# Shaping a minibinder against a DUF222 domain-containing protein

An arginine sits beside a tryptophan on a helical face of our target, a DUF222 domain-containing protein. Arginine offers a binder both a charged tip for hydrogen bonds and a long stem to lean against.

Target sequence: MSDDREKMLADHRRPEGVSDETVEAVGSVSEALEWVERARGALYNFHQMMGRADLTLGEAADALRDAGHPDEADELERNVVGRNVLEGRWTFQIVEDFDDGYWTTVRDHERRIRERLMDGRRHVFEAEMKEDRRTHGRRGHEARP

Starting minibinder, 87 residues: SKRNLEHLDFALELIENYIYFLYEYGGEFGPEYIPEMLLESYMTEEQIEEVYALLAEANANAGDKEKLEEILEKIREIFEEAKEANQ

The two are predicted to dock like this:
């Protein structure tokens, strides 16, 4: 058994005395955080893409003017270019508020629950599902999507 | 396992977008927003460290299309290895 495999097994082993129900419940908390982390990545991409869209709209207004459509260019420049995506907020403020509030809160609670109930060990439920599937394949307590 | 391959695929999508933004705009953020948690069930610690080392290298070479494409291909290879190991 390689050092990497031995370390992986030890880092993901259920602590002594922990029930099946506790492993599953803690796993569900961690899975919810995975979705939050996925959503956080998308939020950062959203911010960056909205920045790209705004720059492209400015270029489009210039192109409309150069093509002989100054009224349409003026309308974009006055009403759309530089406009906040949400009233009163820049998209980076949305990112900052999410990070400082919701993300930090869920991340911290998941960590505390895992520390208290699972010795801080990560992915115990997932590791046990992989081992069960190696022999059987029907025992997955699949996380509901 | 099959349950989480969608998270791994999504993490790669985030990385592809990150590298695109480095090329186009020189980067607003470091790669820390790409969630390591999505990789932890699929990759060894060494693989994760290599991915983030490659992302740091990409950030240092923002605007260099050929270098960024080279780095992205290396990251894709690590993701393919992880996917194969989890099937």
């Amino acid at each position: 058994m390689s050092d990497d495999r031995e370390k992986m097994l030890a880092d993901h082993r259920r602590p002594e005395g922990v029930s099946d129900e506790t492993v599953e419940a803690v796993g569900s908390v961690s899975e919810a955080l995975e979705w939050v982390e996925r959503a956080r990545g998308a939020l950062y991409n959203f911010h960056q893409m909205m920045g790209r869209a705004d720059l492209t709209l400015g270029e489009a207004a210039d192109a409309l003017r150069d093509a002989g459509h100054p009224d349409e260019a003026d309308e974009l420049e006055r009403n759309v270019v530089g406009r906040n995506v949400l009233e009163g907020r820049w998209t980076f403020q949305i990112v900052e508020d999410f990070d400082d509030g919701y993300w930090t809160t869920v991340r911290d609670h998941e960590r505390r629950i895992r520390e208290r109930l699972m010795d801080g060990r990560r992915h115990v439920f997932e590791a046990e599902m992989k081992e069960d599937r190696r022999t059987h394949g029907r025992r997955g307590h699949e996380a509901r999507p | 396992s099959k349950r989480n391959l969608e998270h791994l695929d999504f993490a790669l999508e985030l990385i592809e977008n990150y590298i695109y933004f480095l090329y186009e705009y020189g980067g607003e953020f470091g790669p820390e927003y790409i969630p390591e948690m999505l990789l932890e069930s699929y990759m060894t610690e060494e693989q994760i460290e290599e991915v983030y080392a490659l992302l740091a290298e990409a950030n240092a070479n923002a605007g260099d299309k050929e270098k960024l494409e080279e780095i992205l291909e290396k990251i894709r290879e690590i993701f393919e290895e992880a996917k194969e190991a989890n099937q």

All structures and binding effects here are computed, and none has been measured.

That arginine is the target's R38. The binder lays its first helix along R38, G41, N45 and M49, its following loop over Y44, H47 and R52, and its second helix near E34 and H123. Each design alters the working design, meaning the best so far, and is compared with it. Swaps always name binder residues.

## Design 1

We assess F10->Y. Predicted verdict: a gain. Both rings rest against the target's R38, but tyrosine also hydrogen-bonds to its backbone, presumably through the added hydroxyl. That bond seems to outweigh the contact lost between binder H7 and target E34. Y10 enters the working design.

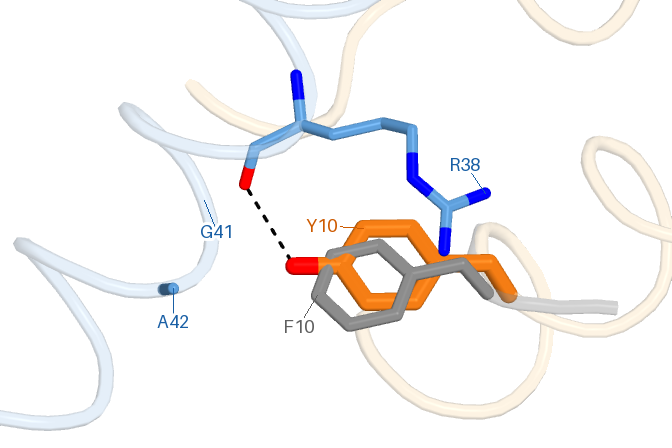
F10->Y beside target R38, G41 and A42, with the old side chain gray, the new one orange and target residues blue. In every panel, a dashed line is a polar contact in that particular model; a bond that most other predictions lack is treated as absent in the text.

## Design 2

With S1->T/L38->M applied, binding is presumably much reduced. The binder's first residue only grazes target E126 and R133, so it has little to lose. In helix 2, binder L38 touches target E34 and R38, whereas methionine keeps only R38. Branched leucine may fit better, though neither swap is tested alone.

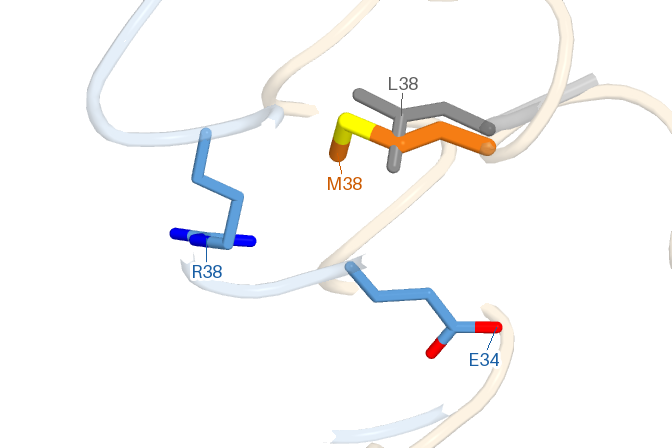
Binder L38->M near target E34 and R38.

## Design 3

N17->Q/S41->M is likely beneficial for binding, relative to the working design. In helix 1, the longer glutamine gives up a hydrogen bond to target N45 and reaches M49. In helix 2, serine merely brushes target H123 and E126, while methionine lies against both and K130, which its backbone also hydrogen-bonds. Extra reach may help at either position. We keep both swaps.

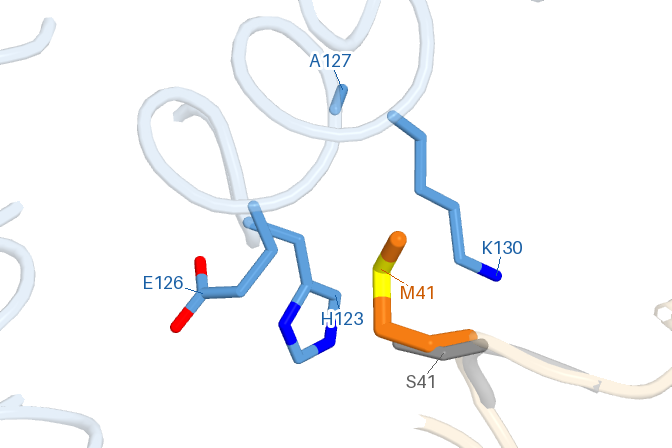
S41->M among target H123, E126, A127 and K130.

## Design 4

Put simply, E24->D should leave the binder sticking about as before. At the end of helix 1, glutamate has no steady partner in the working design, while aspartate forms a salt bridge with target R52. An exposed ion pair may barely repay the cost of shedding water. E24 stays.

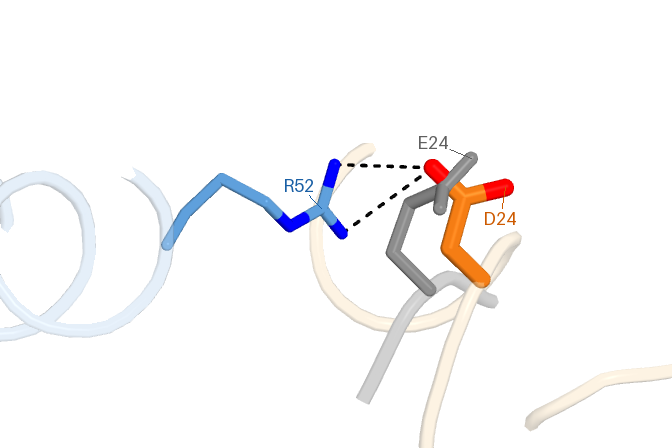
E24->D beside target R52.

## Design 5

We assess Y25->H. Predicted verdict: a loss. Either loop residue leans on target R52, so the contacts do not explain the difference. Tyrosine's larger ring may cover the arginine better.

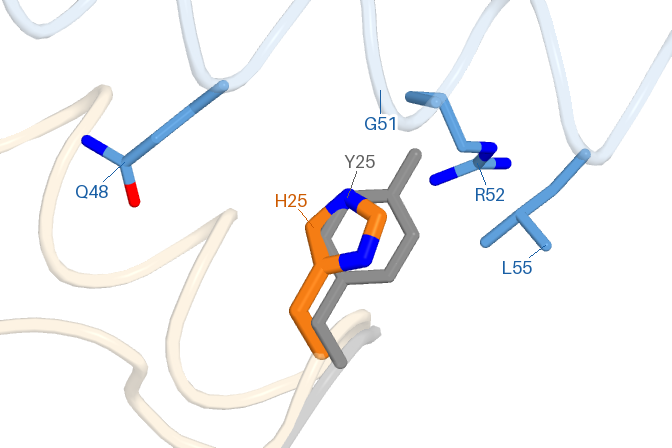
Y25->H near target Q48, R52 and L55.

## Design 6

With H7->Y/E24->W/M37->L applied, expected binding falls sharply. The complex cannot be modelled reliably, so we can read only the old contacts. Binder H7 hydrogen-bonds to target E34 and R38, M37 nestles against S30, L33 and E34, and E24 has no regular partner. Disturbing H7 or M37 is a plausible cause, but the bulky tryptophan could also contribute.

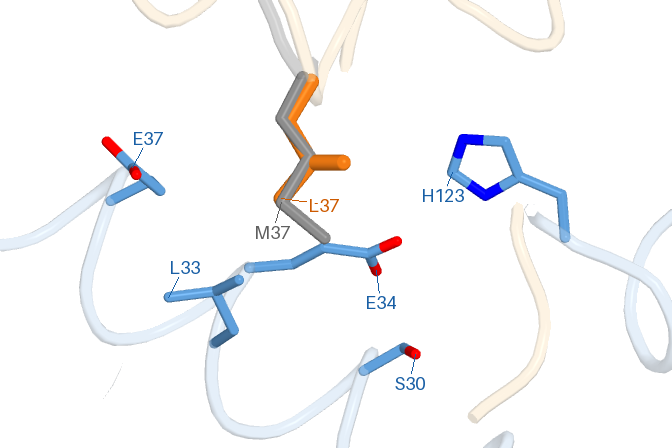
M37->L near target S30, L33 and E34.

## Design 7

Y10->F/Q17->Y/M37->S is likely very detrimental to binding. No dependable arrangement emerges. The swaps remove the hydroxyl facing target R38, put a ring where glutamine meets M49, and shorten the side chain covering S30, L33 and E34. Their effects cannot be separated.

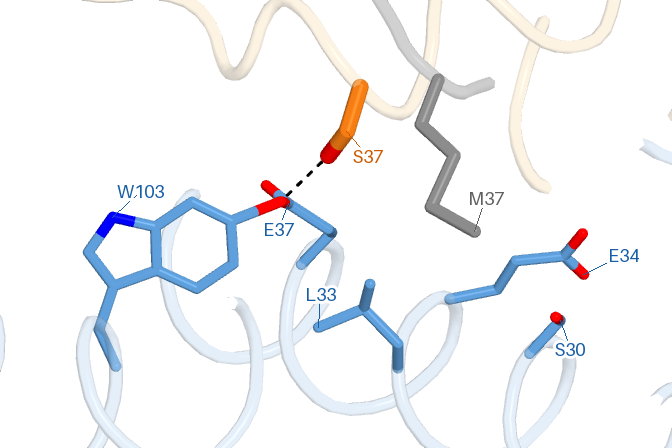
M37->S near target S30, L33 and E34.

## Design 8

Put simply, Y10->S/E28->K/Y42->A is predicted to loosen the grip greatly. The binder's placement becomes uncertain. Serine is probably too short to replace tyrosine at target R38, and lysine reverses the charge of a loop residue that hydrogen-bonds to target H47. Binder Y42 only skims target K130, though it might support the fold.

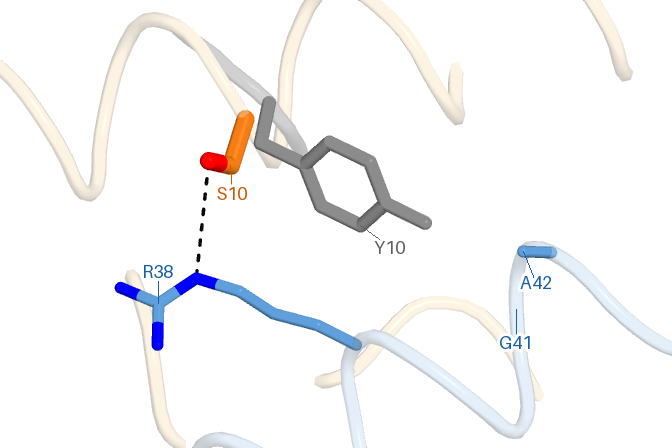
Y10->S near target R38, G41 and A42.

## Design 9

We assess Y25->E/F29->A. Predicted verdict: a large loss. The loop gives up the ring lying on target R52 and the ring set among Y44, H47 and Q48, and no credible complex results. Aromatic surface may anchor this loop, and a glutamate that could pair with R52 does not rescue the combination.

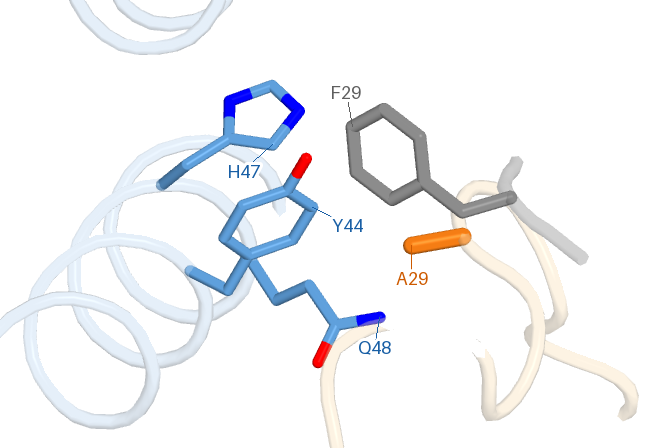
F29->A near target Y44, H47 and Q48.

## Design 10

With Y33->K applied, binding is presumably far weaker. This loop tyrosine covers target G41 and Y44, and replacing it alone leaves the docking unresolved. Glycine's lack of a side chain leaves room for a flat ring. Flexible lysine probably fills that space poorly and may be repelled by the target's nearby R40.

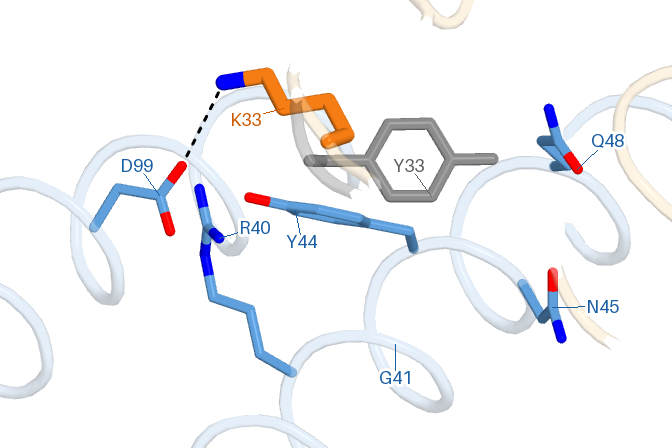
Y33->K near target R40, G41 and Y44.

## Design 11

Y10->F is likely detrimental to binding. The ring still meets target R38, but the backbone hydrogen bond disappears, and a new contact between binder H7 and target W35 does not compensate. This reversal of Design 1 again points to the hydroxyl.

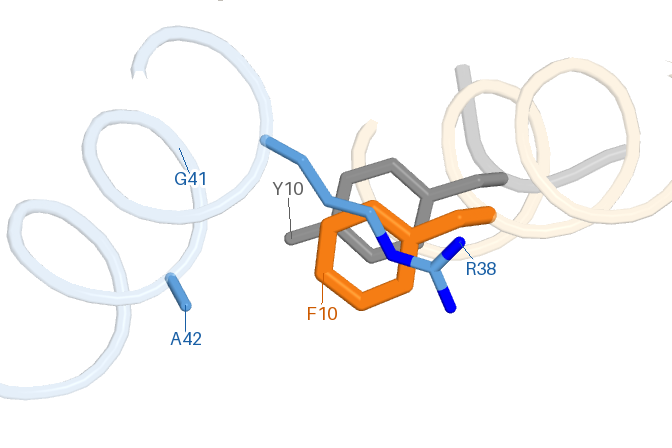
Y10->F beside target R38, G41 and A42.

## Design 12

Put simply, R3->K/H7->F should make the binder stick much less tightly. In helix 1, R3 only grazes target K130 and R133, while lysine gains a salt bridge to E31. Phenylalanine touches target E34 and R38 as histidine does, but cannot hydrogen-bond to them. Binder L38 also loses target R38. Stranding those charged groups beside a nonpolar ring is a plausible cause, though the swaps come together.

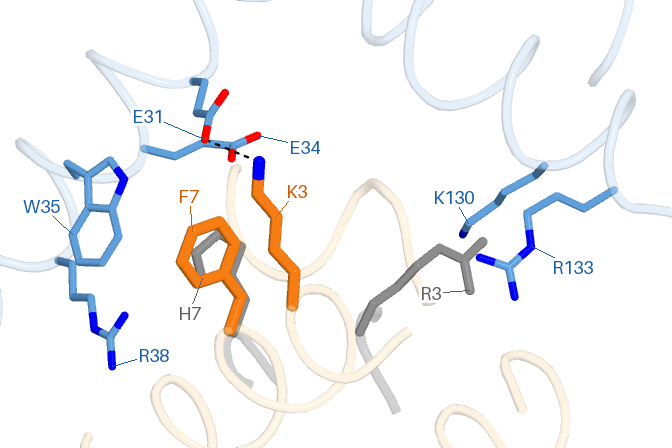
R3->K/H7->F near target E31, E34, W35 and R38.

## Design 13

We assess F21->Y. Predicted verdict: a loss. In helix 1, phenylalanine spans target N45, Q48 and M49. Tyrosine retains only Q48, and binder Q17 also slips off M49. Gains around target W35 and R38 do not make up for this. Unlike at position 10, the hydroxyl finds no partner and may displace the ring.

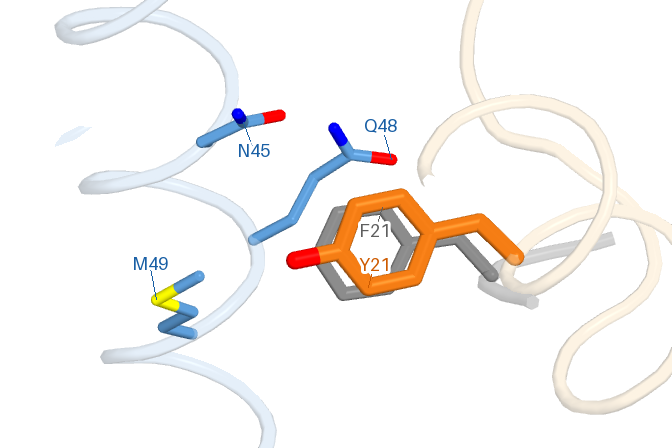
F21->Y beside target N45, Q48 and M49.

## Design 14

With Q17->H/E32->Q/Y42->R applied, expected binding drops steeply, leaving no trustworthy complex. Binder Q17 touches target M49, while E32 and Y42 only skim target R40 and K130. Histidine may fit poorly, or the more positive charge may be unwelcome near those basic residues. We cannot tell which.

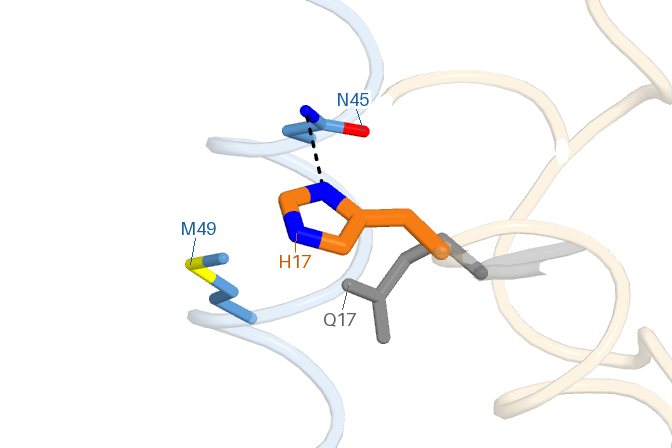
Q17->H near target N45 and M49.

## Design 15

N4->L/E24->D/F29->Y is likely beneficial for binding. Leucine gives the previously idle position 4 a contact with target E126. Y29 keeps the ring among target Y44, H47 and Q48 and adds a hydrogen bond to H47. Elsewhere, binder Y33 hydrogen-bonds to Q48, the backbone of E6 bonds to R38, and H7 meets W35. D24 hardly reaches R52 and is about neutral alone in Design 4, so L4 and Y29 are the likelier contributors. All three join the working design.

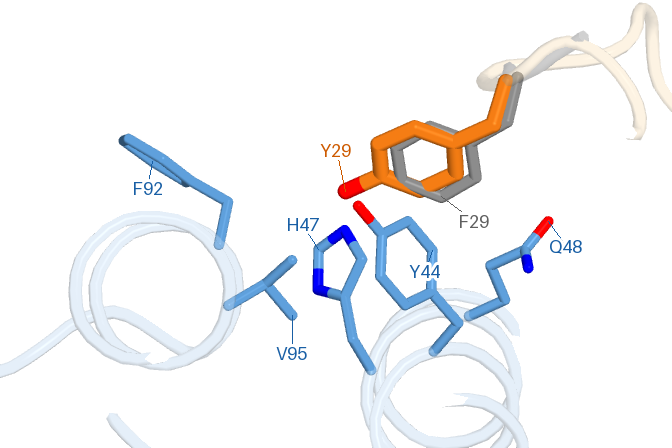
F29->Y among target Y44, H47, Q48, F92 and V95.

## Design 16

Put simply, F21->Q/L38->M/M41->P is predicted to weaken the hold severely. The binder has no convincing placement. The swaps remove the ring over target N45, Q48 and M49, the leucine against E34 and R38, and the methionine against H123 and E126. Proline may also distort helix 2.

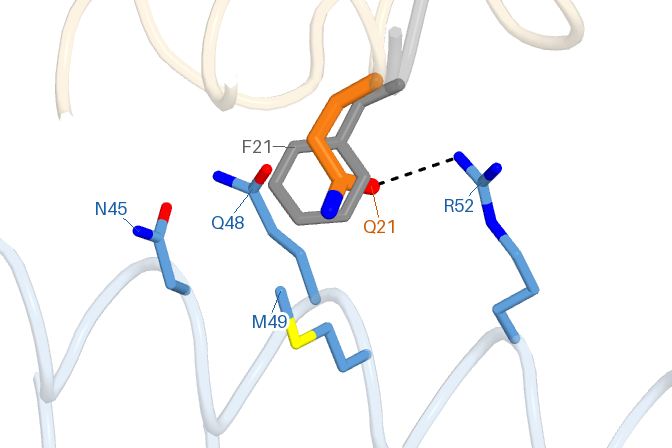
F21->Q near target N45, Q48, M49 and R52.

## Design 17

We assess Y33->T. Predicted verdict: a loss. Threonine still touches target Y44 but loses the hydrogen bond to Q48, probably for lack of reach. The penalty is milder than with lysine, perhaps because threonine is compact and uncharged.

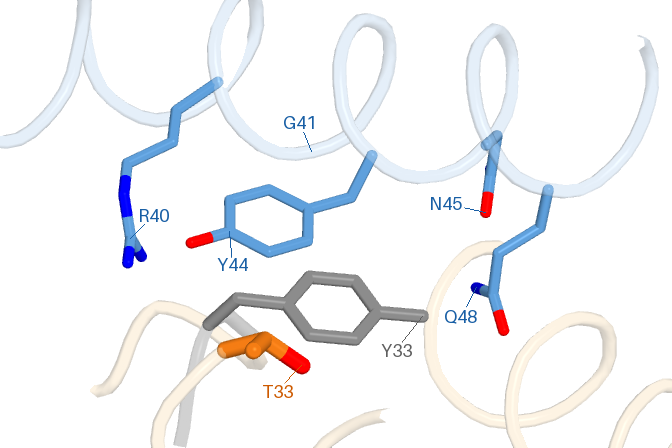
Y33->T near target G41, Y44 and Q48.

## Design 18

With Y10->Q applied, binding is presumably greatly reduced. Glutamine touches target R38 without bonding to its backbone. Nearby, binder L4, E6 and H7 lose contacts with target E126, R38 and E34, despite gains elsewhere at N45 and A127. Phenylalanine costs less here, suggesting that the ring matters as well as the hydroxyl.

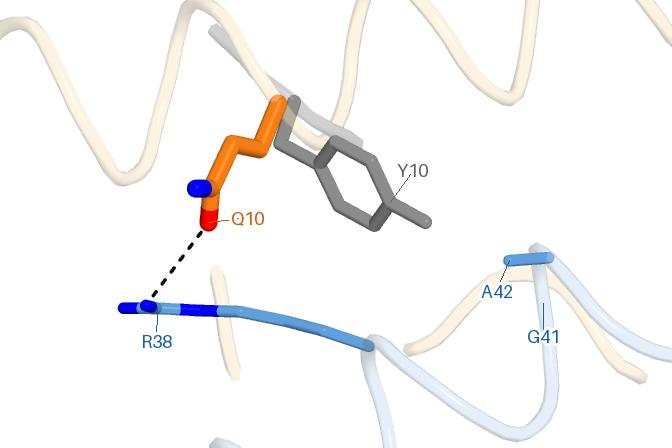
Y10->Q beside target R38, G41 and A42.

## What this target wants

Design 15 is the best overall, carrying N4->L/F10->Y/N17->Q/E24->D/F29->Y/S41->M. It is predicted to bind far better than the start, with a confidently modelled interface.

Final sequence: SKRLLEHLDYALELIEQYIYFLYDYGGEYGPEYIPEMLLEMYMTEEQIEEVYALLAEANANAGDKEKLEEILEKIREIFEEAKEANQ

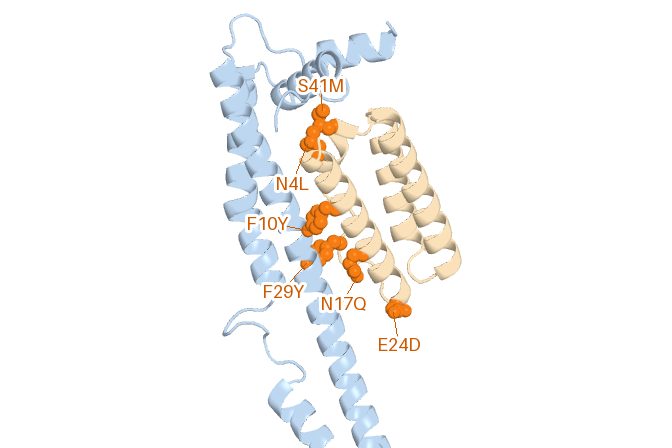
The final complex, with the target pale blue, the binder pale orange and side chains that differ from the start as orange spheres.

The predictions favor aromatic side chains matched to their surroundings. Single swaps support tyrosine at binder position 10, bonding to the backbone of target R38, phenylalanine at 21 against N45, Q48 and M49, tyrosine at 25 over R52, and tyrosine at 33 by Y44 and Q48.

With less certainty, since the evidence comes from combined swaps, they favor H7 bonding to target E34 and R38, Q17 reaching M49, and Y29 bonding to H47. Hydrophobic side chains at binder positions 4, 37, 38 and 41 cover the region around target E34, H123 and E126. Position 24 accepts either acidic residue.

The predictions argue against replacing the interface rings with small or flexible side chains, placing lysine at 33, or adding a hydroxyl at 21. New salt bridges bring no clear gain here. The better models keep their rings in place and add hydrogen bonds where the target offers a partner.